# An antibody Fv against a polymerase nucleotidyl transferase domain protein

The target is a polymerase nucleotidyl transferase domain-containing protein from Pseudomonadota.

Target sequence: MTKAEALERLRAREPELRQLGIMRLSIFGSTARDEARPDSDVDLVATVDYDAVRALGPFGFFGIEGRIEDMLGVKVDFMTEASLEPRLQAQVDRDRVHVF

Starting Fv, numbered sequentially along each chain: VH: QVQLVQSGAEVKKPGSSVKVSCKASGYTFTNSYISWVRQAPGQGLEYLGIINVEIDDINYNEKFKGRVTITADKSTSTAYMELSSLRSEDTAVYYCARYPMSTSEELRGKQVWGQGTMVTVSS VL: DVVMTQSPLSLPVTLGQPASISCRSSQSLVGSNGITYLYWFQQRPGQSPRRLIYENSKRSSGVPDRFSGSGSGTDFTLKISRVEAEDVGVYYCMQGLKYPLTFGQGTKLEIK

This is the structural model for those sequences.
Amino acid sequence: MTKAEALERLRAREPELRQLGIMRLSIFGSTARDEARPDSDVDLVATVDYDAVRALGPFGFFGIEGRIEDMLGVKVDFMTEASLEPRLQAQVDRDRVHVF
Amino acid sequence: QVQLVQSGAEVKKPGSSVKVSCKASGYTFTNSYISWVRQAPGQGLEYLGIINVEIDDINYNEKFKGRVTITADKSTSTAYMELSSLRSEDTAVYYCARYPMSTSEELRGKQVWGQGTMVTVSS
Amino acid sequence: DVVMTQSPLSLPVTLGQPASISCRSSQSLVGSNGITYLYWFQQRPGQSPRRLIYENSKRSSGVPDRFSGSGSGTDFTLKISRVEAEDVGVYYCMQGLKYPLTFGQGTKLEIK
């Protein structure tokens, strides 16, 4: 999936993504660099509303990735800003492309 | 390789406390939940509590409220469970288990359990 | 607490035959986000449990495709299309929708 396709599809689904508890969303990695292959995962990083996620139950984070995969029709690698290790944080800081 | 390695077996007297460690490796420690579950001899699985390591959000099973303390040390990638005021019915194998936030088949999506820590409470 | 009820509790099976384990929850396990928070674990003799199925029907990495999960809101089934010797153990369902996390009683699968 190209950067332009990913941005278009994700932005079109912003209300649904916010209902999952996502407050801000960015693409990074090969998709963000326009280096993705047709079968590449789309790497996403987000900030989340933890009160909204808690309301979904003990595994409120679990399953967000699968819903986004259903929206995009491709594999997604979803993570939060708070979970980034330093090496990955550096990659995200270099590559990120704002979705909303 | 995603792993959880727990501290060794313990023999305790009633009224004392036990603290079990659970060291994680092979994944981003903060991108998961760690739950604590026990299994008394010949019995099923019983939930003690869970921590969302990303935000240090903890929920305890009300059955154990006041006796269980769950913590995580992000600098050592280690979760802890402490059970106080031990009784003979607390004799069990104690497990930590990781529940990932991601379904990635390589590292982030892998669910694992620790090897278990036998805690024996006897007078 | 959400009550998870498994049946049967004991399941003797002939090698190569199918096996089916039922799990019922006292309330729907479908969250407001459409996710079904139902999980299956296998515990082989002398080992820690491992997850077989997550979100009702999704196989964990390394789980053979002879294992499948299905069901709706409150009624769930784990199927093994052809039982192998390595499948001996205890199988647990678990719900992840409500605190506290709760497990079924377990189903002991044995080879006849």

All structures and binding outcomes here are computer predictions, not measurements.

## CDR-L1 and the heavy-chain loops

The first variant makes light-chain Tyr37→Phe in CDR-L1, and predicted binding stays level with the starting design, which serves as the reference. Either ring rests against target Phe59, suggesting that the hydroxyl adds little to this contact.

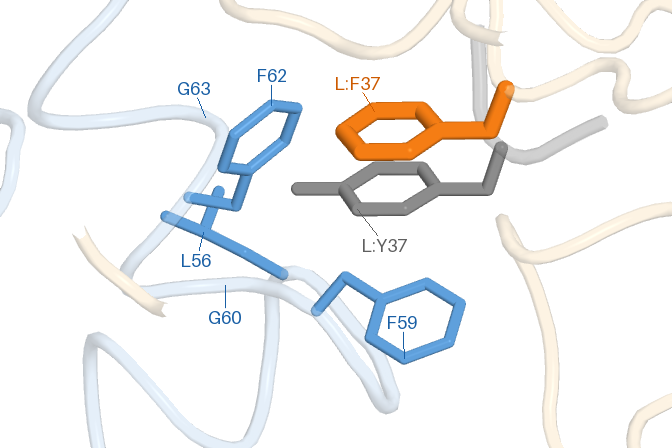
Light-chain Tyr37→Phe near target Phe59 and Phe62, with the old side chain gray, the new one orange and target residues blue. Dashes in these pictures mark polar contacts in a single prediction; the text counts only contacts that most of the models share.

Heavy-chain Met101→Asp in CDR-H3, paired with light-chain Asn33→Met in CDR-L1, has a neutral predicted effect. Heavy-chain position 101 gives up its packing against target Phe61 and only grazes Phe62 and Phe78. The light-chain methionine keeps the contact with target Leu56 and adds Leu20, Gly63 and Arg67, so a loss on one chain may offset a gain on the other.

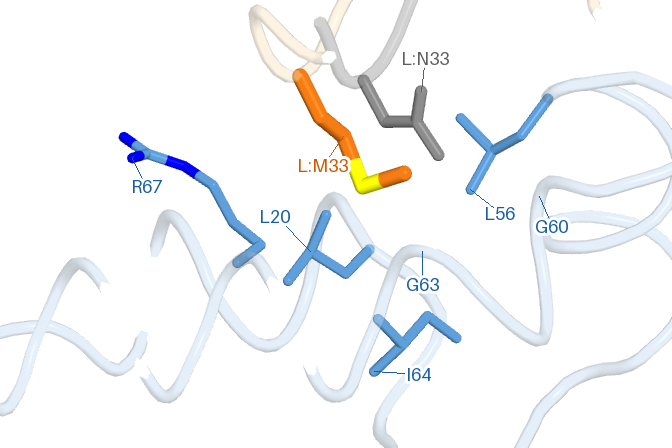
Light-chain Asn33→Met with target Leu20, Leu56, Gly63 and Arg67.

Combining heavy-chain Asp57→Gln in CDR-H2 with light-chain Tyr39→Met in CDR-L1 leaves predicted binding about the same. Glutamine still lies against target Arg54 but lacks the charge for a salt bridge, while methionine keeps target Phe62 and lets go of Phe59. A new hydrogen bond from heavy-chain Ser104 to target Asp77 may compensate.

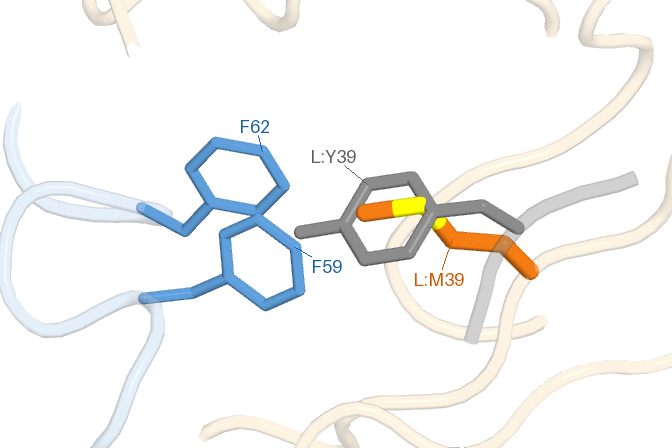
Light-chain Tyr39→Met beside target Phe59 and Phe62.

## CDR-H3 and the target's acidic residues

Heavy-chain Thr103→Phe in CDR-H3 brings neither a predicted gain nor a loss. Threonine hydrogen-bonds to target Glu65 through both backbone and side chain, whereas phenylalanine leans on target Phe61, Phe62 and Glu65. The added packing appears to be worth about as much as the lost bonds.

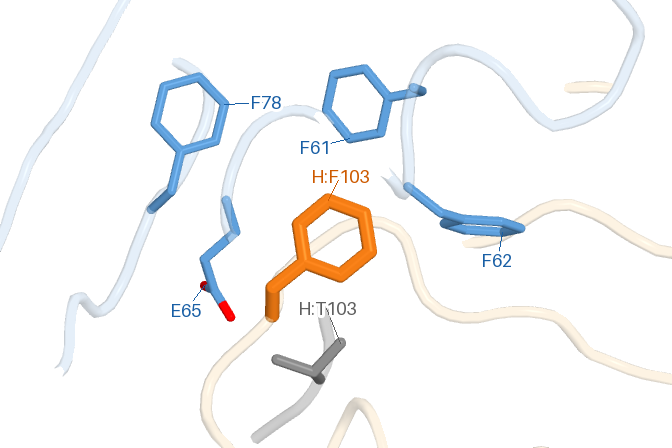
Heavy-chain Thr103→Phe near target Phe61, Phe62 and Glu65, with the old binder laid onto the new pose.

Next door, heavy-chain Ser102→Leu makes no appreciable difference to predicted binding. Serine's hydrogen bonds to target Glu65 and Asp77 give way to nonpolar contacts with Phe78 and Met79. This loop seems able to use either the acidic or the hydrophobic surface within its reach.

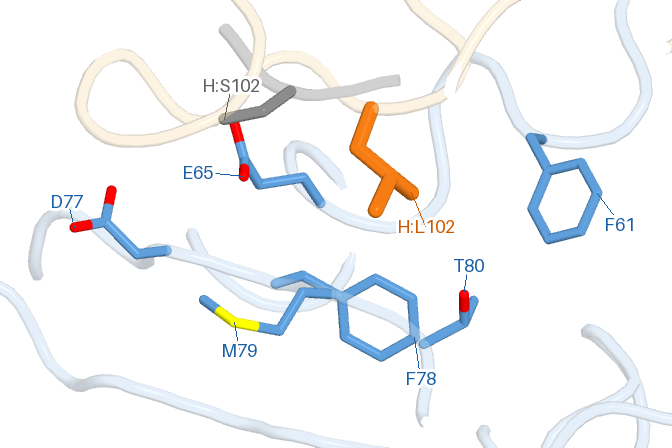
Heavy-chain Ser102→Leu among target Glu65, Asp77, Phe78 and Met79.

## The heavy-chain loops around target Phe61

With heavy-chain Tyr33→Val in CDR-H1 and Glu54→Leu in CDR-H2, predicted binding matches the reference. Tyrosine's packing and hydrogen bond to the backbone of target Phe61 disappear, and valine meets Phe59 instead. Position 54 trades its hydrogen bond to target Tyr50 and its packing with Tyr50 and Ala82 for contacts with Phe61 and Thr80, perhaps covering for the missing ring. Heavy-chain Asn31 also leaves target Ser83.

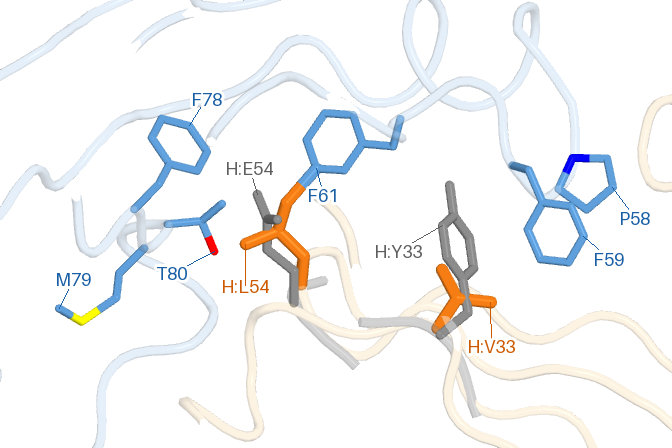
Heavy-chain Glu54→Leu and Tyr33→Val near target Phe59, Phe61 and Thr80, with the old binder laid onto the new pose.

Heavy-chain Tyr33→Glu together with Asn52→Val in CDR-H2 is predicted to bind much like the reference. Glutamate sits against target Phe62, valine loses asparagine's faint touch on Phe61, and the pose shifts. Heavy-chain Met101 moves from target Phe61 to Phe59, while heavy-chain Ser102 and Ser104 reach target Gly66 and Glu69, respectively. These contacts may balance the losses, which include heavy-chain Asn31 with target Ser83 and a hydrogen bond from heavy-chain Thr103 to target Glu65.

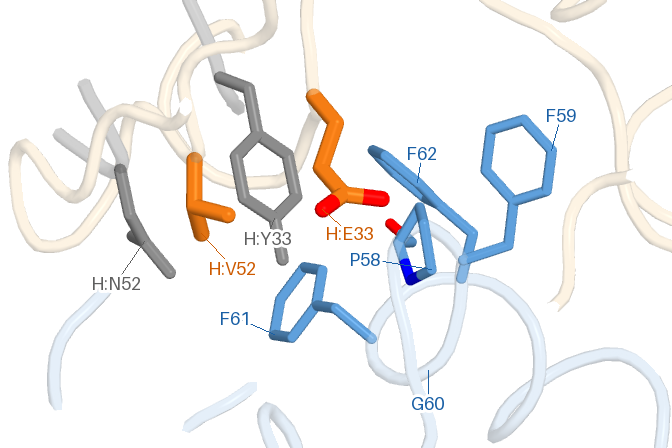
Heavy-chain Tyr33→Glu and Asn52→Val along target Pro58 to Phe62.

The predicted effect of heavy-chain Glu54→Leu plus Ser102→Thr is neutral. Leucine again exchanges target Tyr50 and Ala82 for Phe61 and Thr80. Threonine retains a hydroxyl but not serine's hydrogen bonds, only brushing target Phe62 and Glu65. Those bonds again look replaceable.

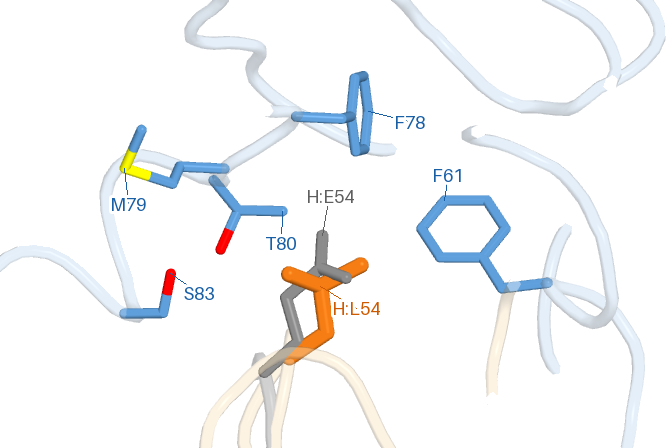
Heavy-chain Glu54→Leu near target Phe61 and Thr80, with the old binder laid onto the new pose.

## Target Pro58 to Phe62 and the surrounding surface

Light-chain Tyr54→Ile, a framework change, leaves predicted binding essentially unmoved. The tyrosine lies against target Phe62, while the shorter isoleucine finds no lasting partner, so this ring contact appears dispensable.

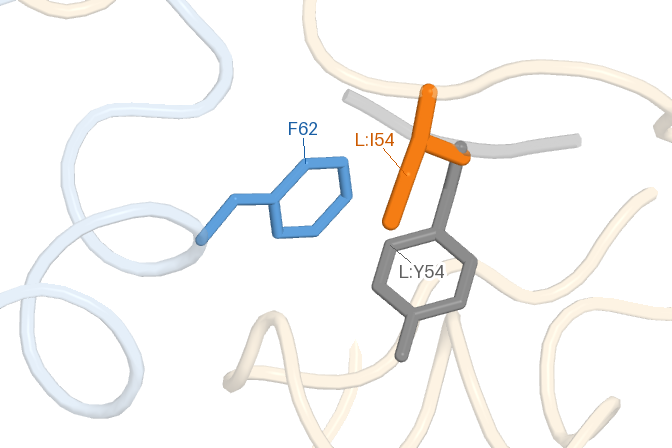
Light-chain Tyr54→Ile beside target Phe62.

Heavy-chain Glu54→Leu with light-chain Tyr99→Leu in CDR-L3 is predicted to weaken binding, and the reference stays. In the reference, the glutamate bonds to target Tyr50 and the tyrosine covers target Pro58, a commonly favorable aromatic–proline pairing. The variant cannot be placed reliably, so its contacts are unknown. Because Glu54→Leu is tolerated in two other pairings, suspicion falls on the light-chain change, though it is not tested alone.

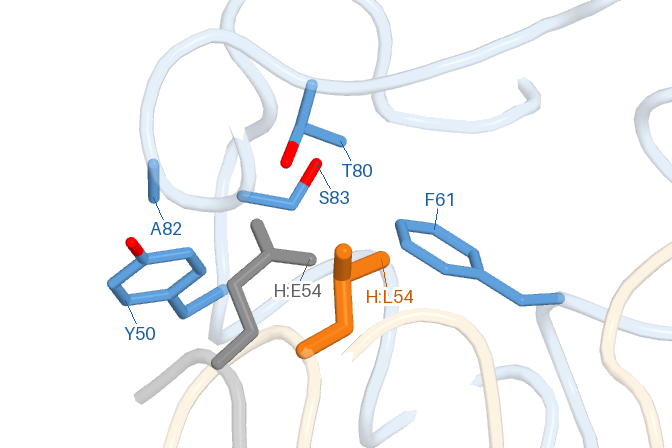
Heavy-chain Glu54→Leu with target Tyr50, Phe61, Thr80 and Ala82.

For heavy-chain Tyr33→Ser, predicted binding is about unchanged. The ring that meets target Phe61 is gone, but the modelled pose is too uncertain to show what replaces it, and the contacts cannot explain this tolerance.

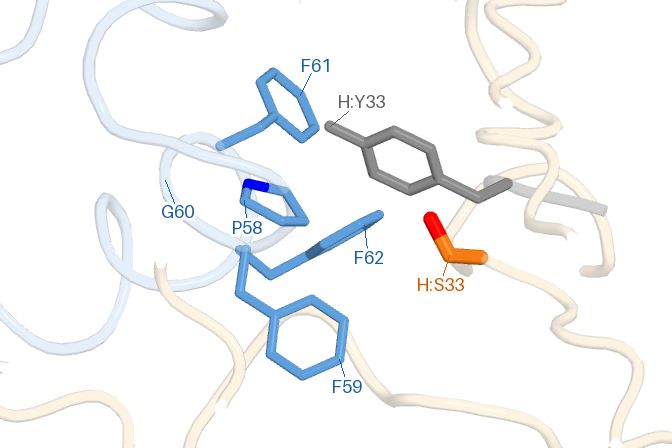
Heavy-chain Tyr33→Ser along target Pro58 to Phe62.

Heavy-chain Arg108→Leu in CDR-H3 has no clear predicted effect. Arginine forms a salt bridge with target Asp77 and touches Met79, while leucine holds no stable contact. Light-chain Tyr37 picks up target Gly60. The salt bridge may be worth little here, as often happens when water competes for the charges.

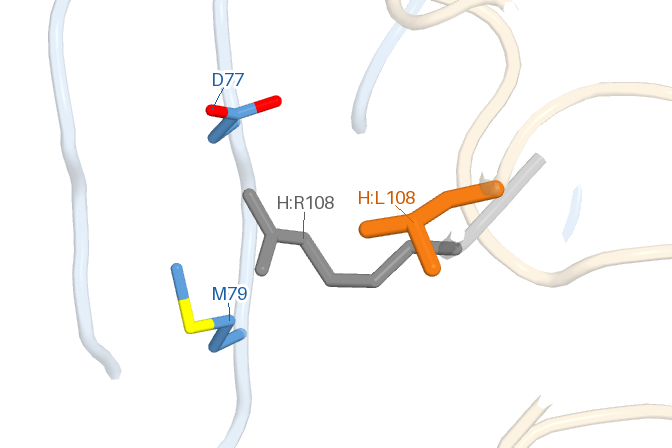
Heavy-chain Arg108→Leu near target Asp77 and Met79.

Light-chain Leu101→Lys in CDR-L3 gives a predicted loss and is set aside. Leucine fits against target Pro58 and Phe59, and the lysine variant has no dependable pose. A likely reason is the cost of burying a charge against these nonpolar rings.

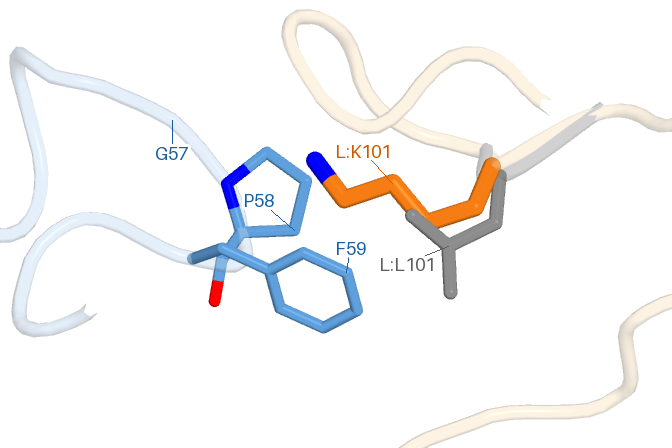
Light-chain Leu101→Lys near target Gly57, Pro58 and Phe59, with the variant laid onto the earlier design's pose.

Light-chain Tyr37→Leu keeps predicted binding near the reference. Tyrosine's packing against target Phe59 dwindles to glancing contacts with Leu56 and Phe59, so an aromatic ring does not seem essential here in this background.

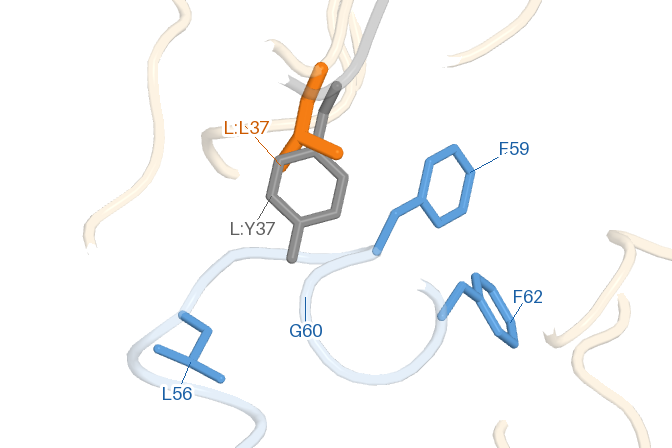
Light-chain Tyr37→Leu with target Leu56, Phe59 and Phe62.

## CDR-H2 and target Tyr50

Heavy-chain Ile55→Trp in CDR-H2 and Thr103→His in CDR-H3 together yield no real change in predicted binding. Tryptophan keeps isoleucine's contact with target Tyr50, adds a hydrogen bond to it and reaches Phe61. Histidine retains only the backbone hydrogen bond to target Glu65. The two effects may cancel, or both may be small.

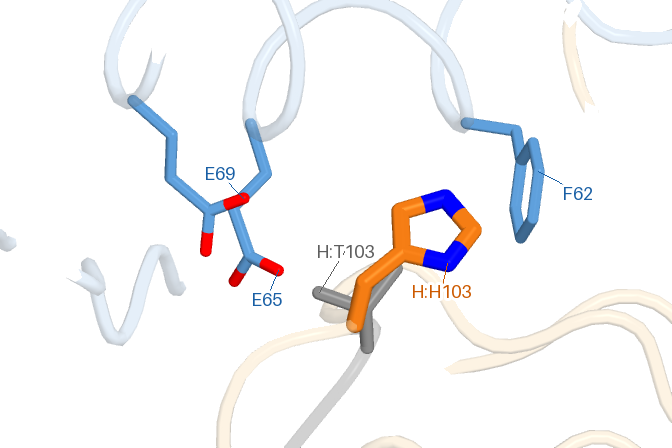
Heavy-chain Thr103→His near target Phe62, Glu65 and Glu69.

Heavy-chain Asn52→Leu is predicted to strengthen binding greatly, and this variant replaces the starting design as the reference. Where asparagine only skims target Phe61, leucine nestles against both Tyr50 and Phe61, and heavy-chain Glu54 gains contact with target Ser83. A nonpolar side chain spanning the two rings plausibly explains the gain. Reach seems to matter too: the shorter valine makes no steady contact here, although it comes with a second change and a shifted pose.

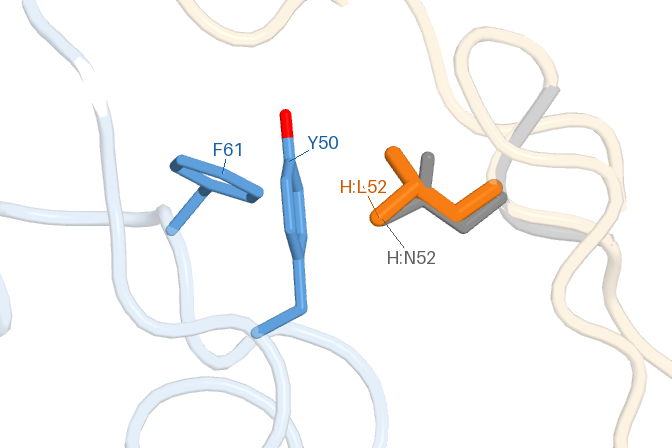
Heavy-chain Asn52→Leu with target Tyr50 and Phe61.

## Both chains at target Phe61 and Phe62

Adding heavy-chain Met101→Trp and light-chain Tyr37→Phe produces a predicted gain, and both join heavy-chain Leu52 in the reference. Tryptophan keeps methionine's contact with target Phe61 but offers a broader aromatic face, while phenylalanine holds target Phe59 and now also meets Phe62. Tyr37→Phe alone is neutral in the starting design, which hints at a role for tryptophan, but neither change is isolated in this background.

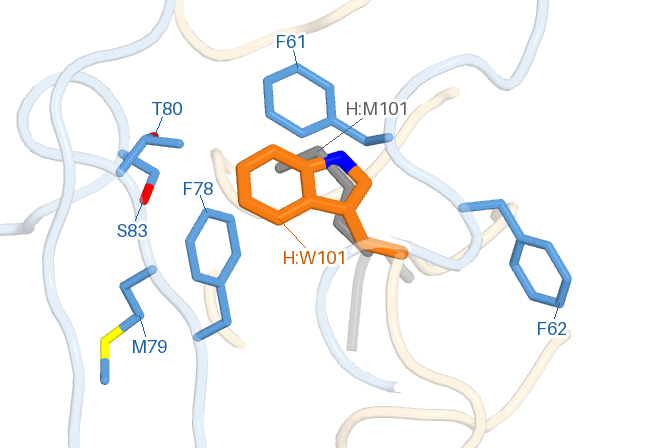
Heavy-chain Met101→Trp among target Phe61, Phe62, Phe78 and Met79.

The predicted effect of light-chain Glu55→Leu in CDR-L2 is strongly negative, so the change is dropped. Leucine presses against target Phe62, which glutamate hardly reaches, but contacts vanish on the other chain. Heavy-chain Thr30 loses its hydrogen bond to the backbone of target Ser83, and heavy-chain Leu52 and Glu54 lose their packing with target Tyr50 and Thr80, respectively. The new local contact may come at the expense of the heavy chain's fit.

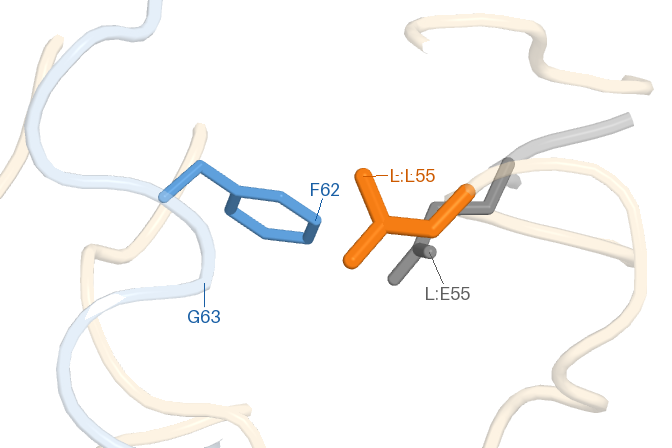
Light-chain Glu55→Leu beside target Phe62 and Gly63.

## The whole interface

The best design carries heavy-chain Asn52→Leu and Met101→Trp with light-chain Tyr37→Phe. It shows a large predicted gain over the start, and its interface is modelled with confidence.

Final Fv: VH: QVQLVQSGAEVKKPGSSVKVSCKASGYTFTNSYISWVRQAPGQGLEYLGIILVEIDDINYNEKFKGRVTITADKSTSTAYMELSSLRSEDTAVYYCARYPWSTSEELRGKQVWGQGTMVTVSS VL: DVVMTQSPLSLPVTLGQPASISCRSSQSLVGSNGITFLYWFQQRPGQSPRRLIYENSKRSSGVPDRFSGSGSGTDFTLKISRVEAEDVGVYYCMQGLKYPLTFGQGTKLEIK

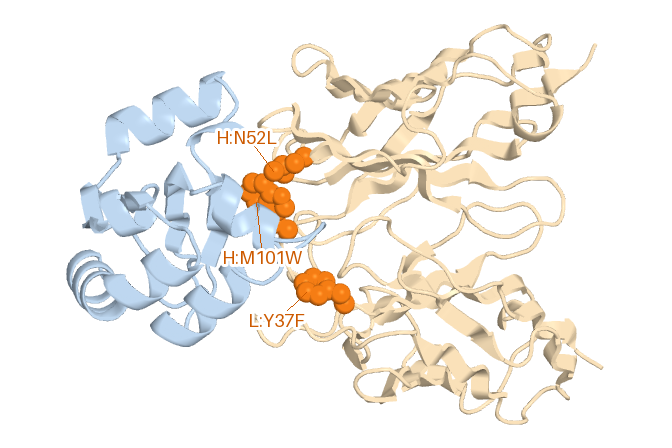
The final complex, with the target pale blue, the binder pale orange and side chains that differ from the start as orange spheres.

The predictions favor a binder that covers the target's Tyr50, Pro58, Phe59, Phe61 and Phe62 with well-fitted nonpolar side chains. The clearest preference is for leucine at heavy-chain 52, bridging target Tyr50 and Phe61. Tryptophan at heavy-chain 101 and phenylalanine at light-chain 37 are favored as a pair. Over target Pro58 and Phe59, the predictions support keeping light-chain Leu101 and probably the ring of light-chain Tyr99. Heavy-chain Ile50 and Tyr99 and light-chain Met94 also surround target Phe59, though no variant tests them.

Polar contacts complete the modelled interface: heavy-chain Thr30 with target Ser83, heavy-chain Tyr33 with the backbone of target Gly60 and Phe61, and heavy-chain Glu54 with target Tyr50 and Thr80. The bonds from heavy-chain Asp57, Ser102 and Arg108 to the target's charged residues appear replaceable, at least in the starting design.

The predictions argue against lysine at light-chain 101, leucine at light-chain 55, and the combination of leucines at heavy-chain 54 and light-chain 99. Extra hydrophobic contact is often merely neutral. It appears favored where it fits against the target's aromatic rings while leaving the rest of the interface seated.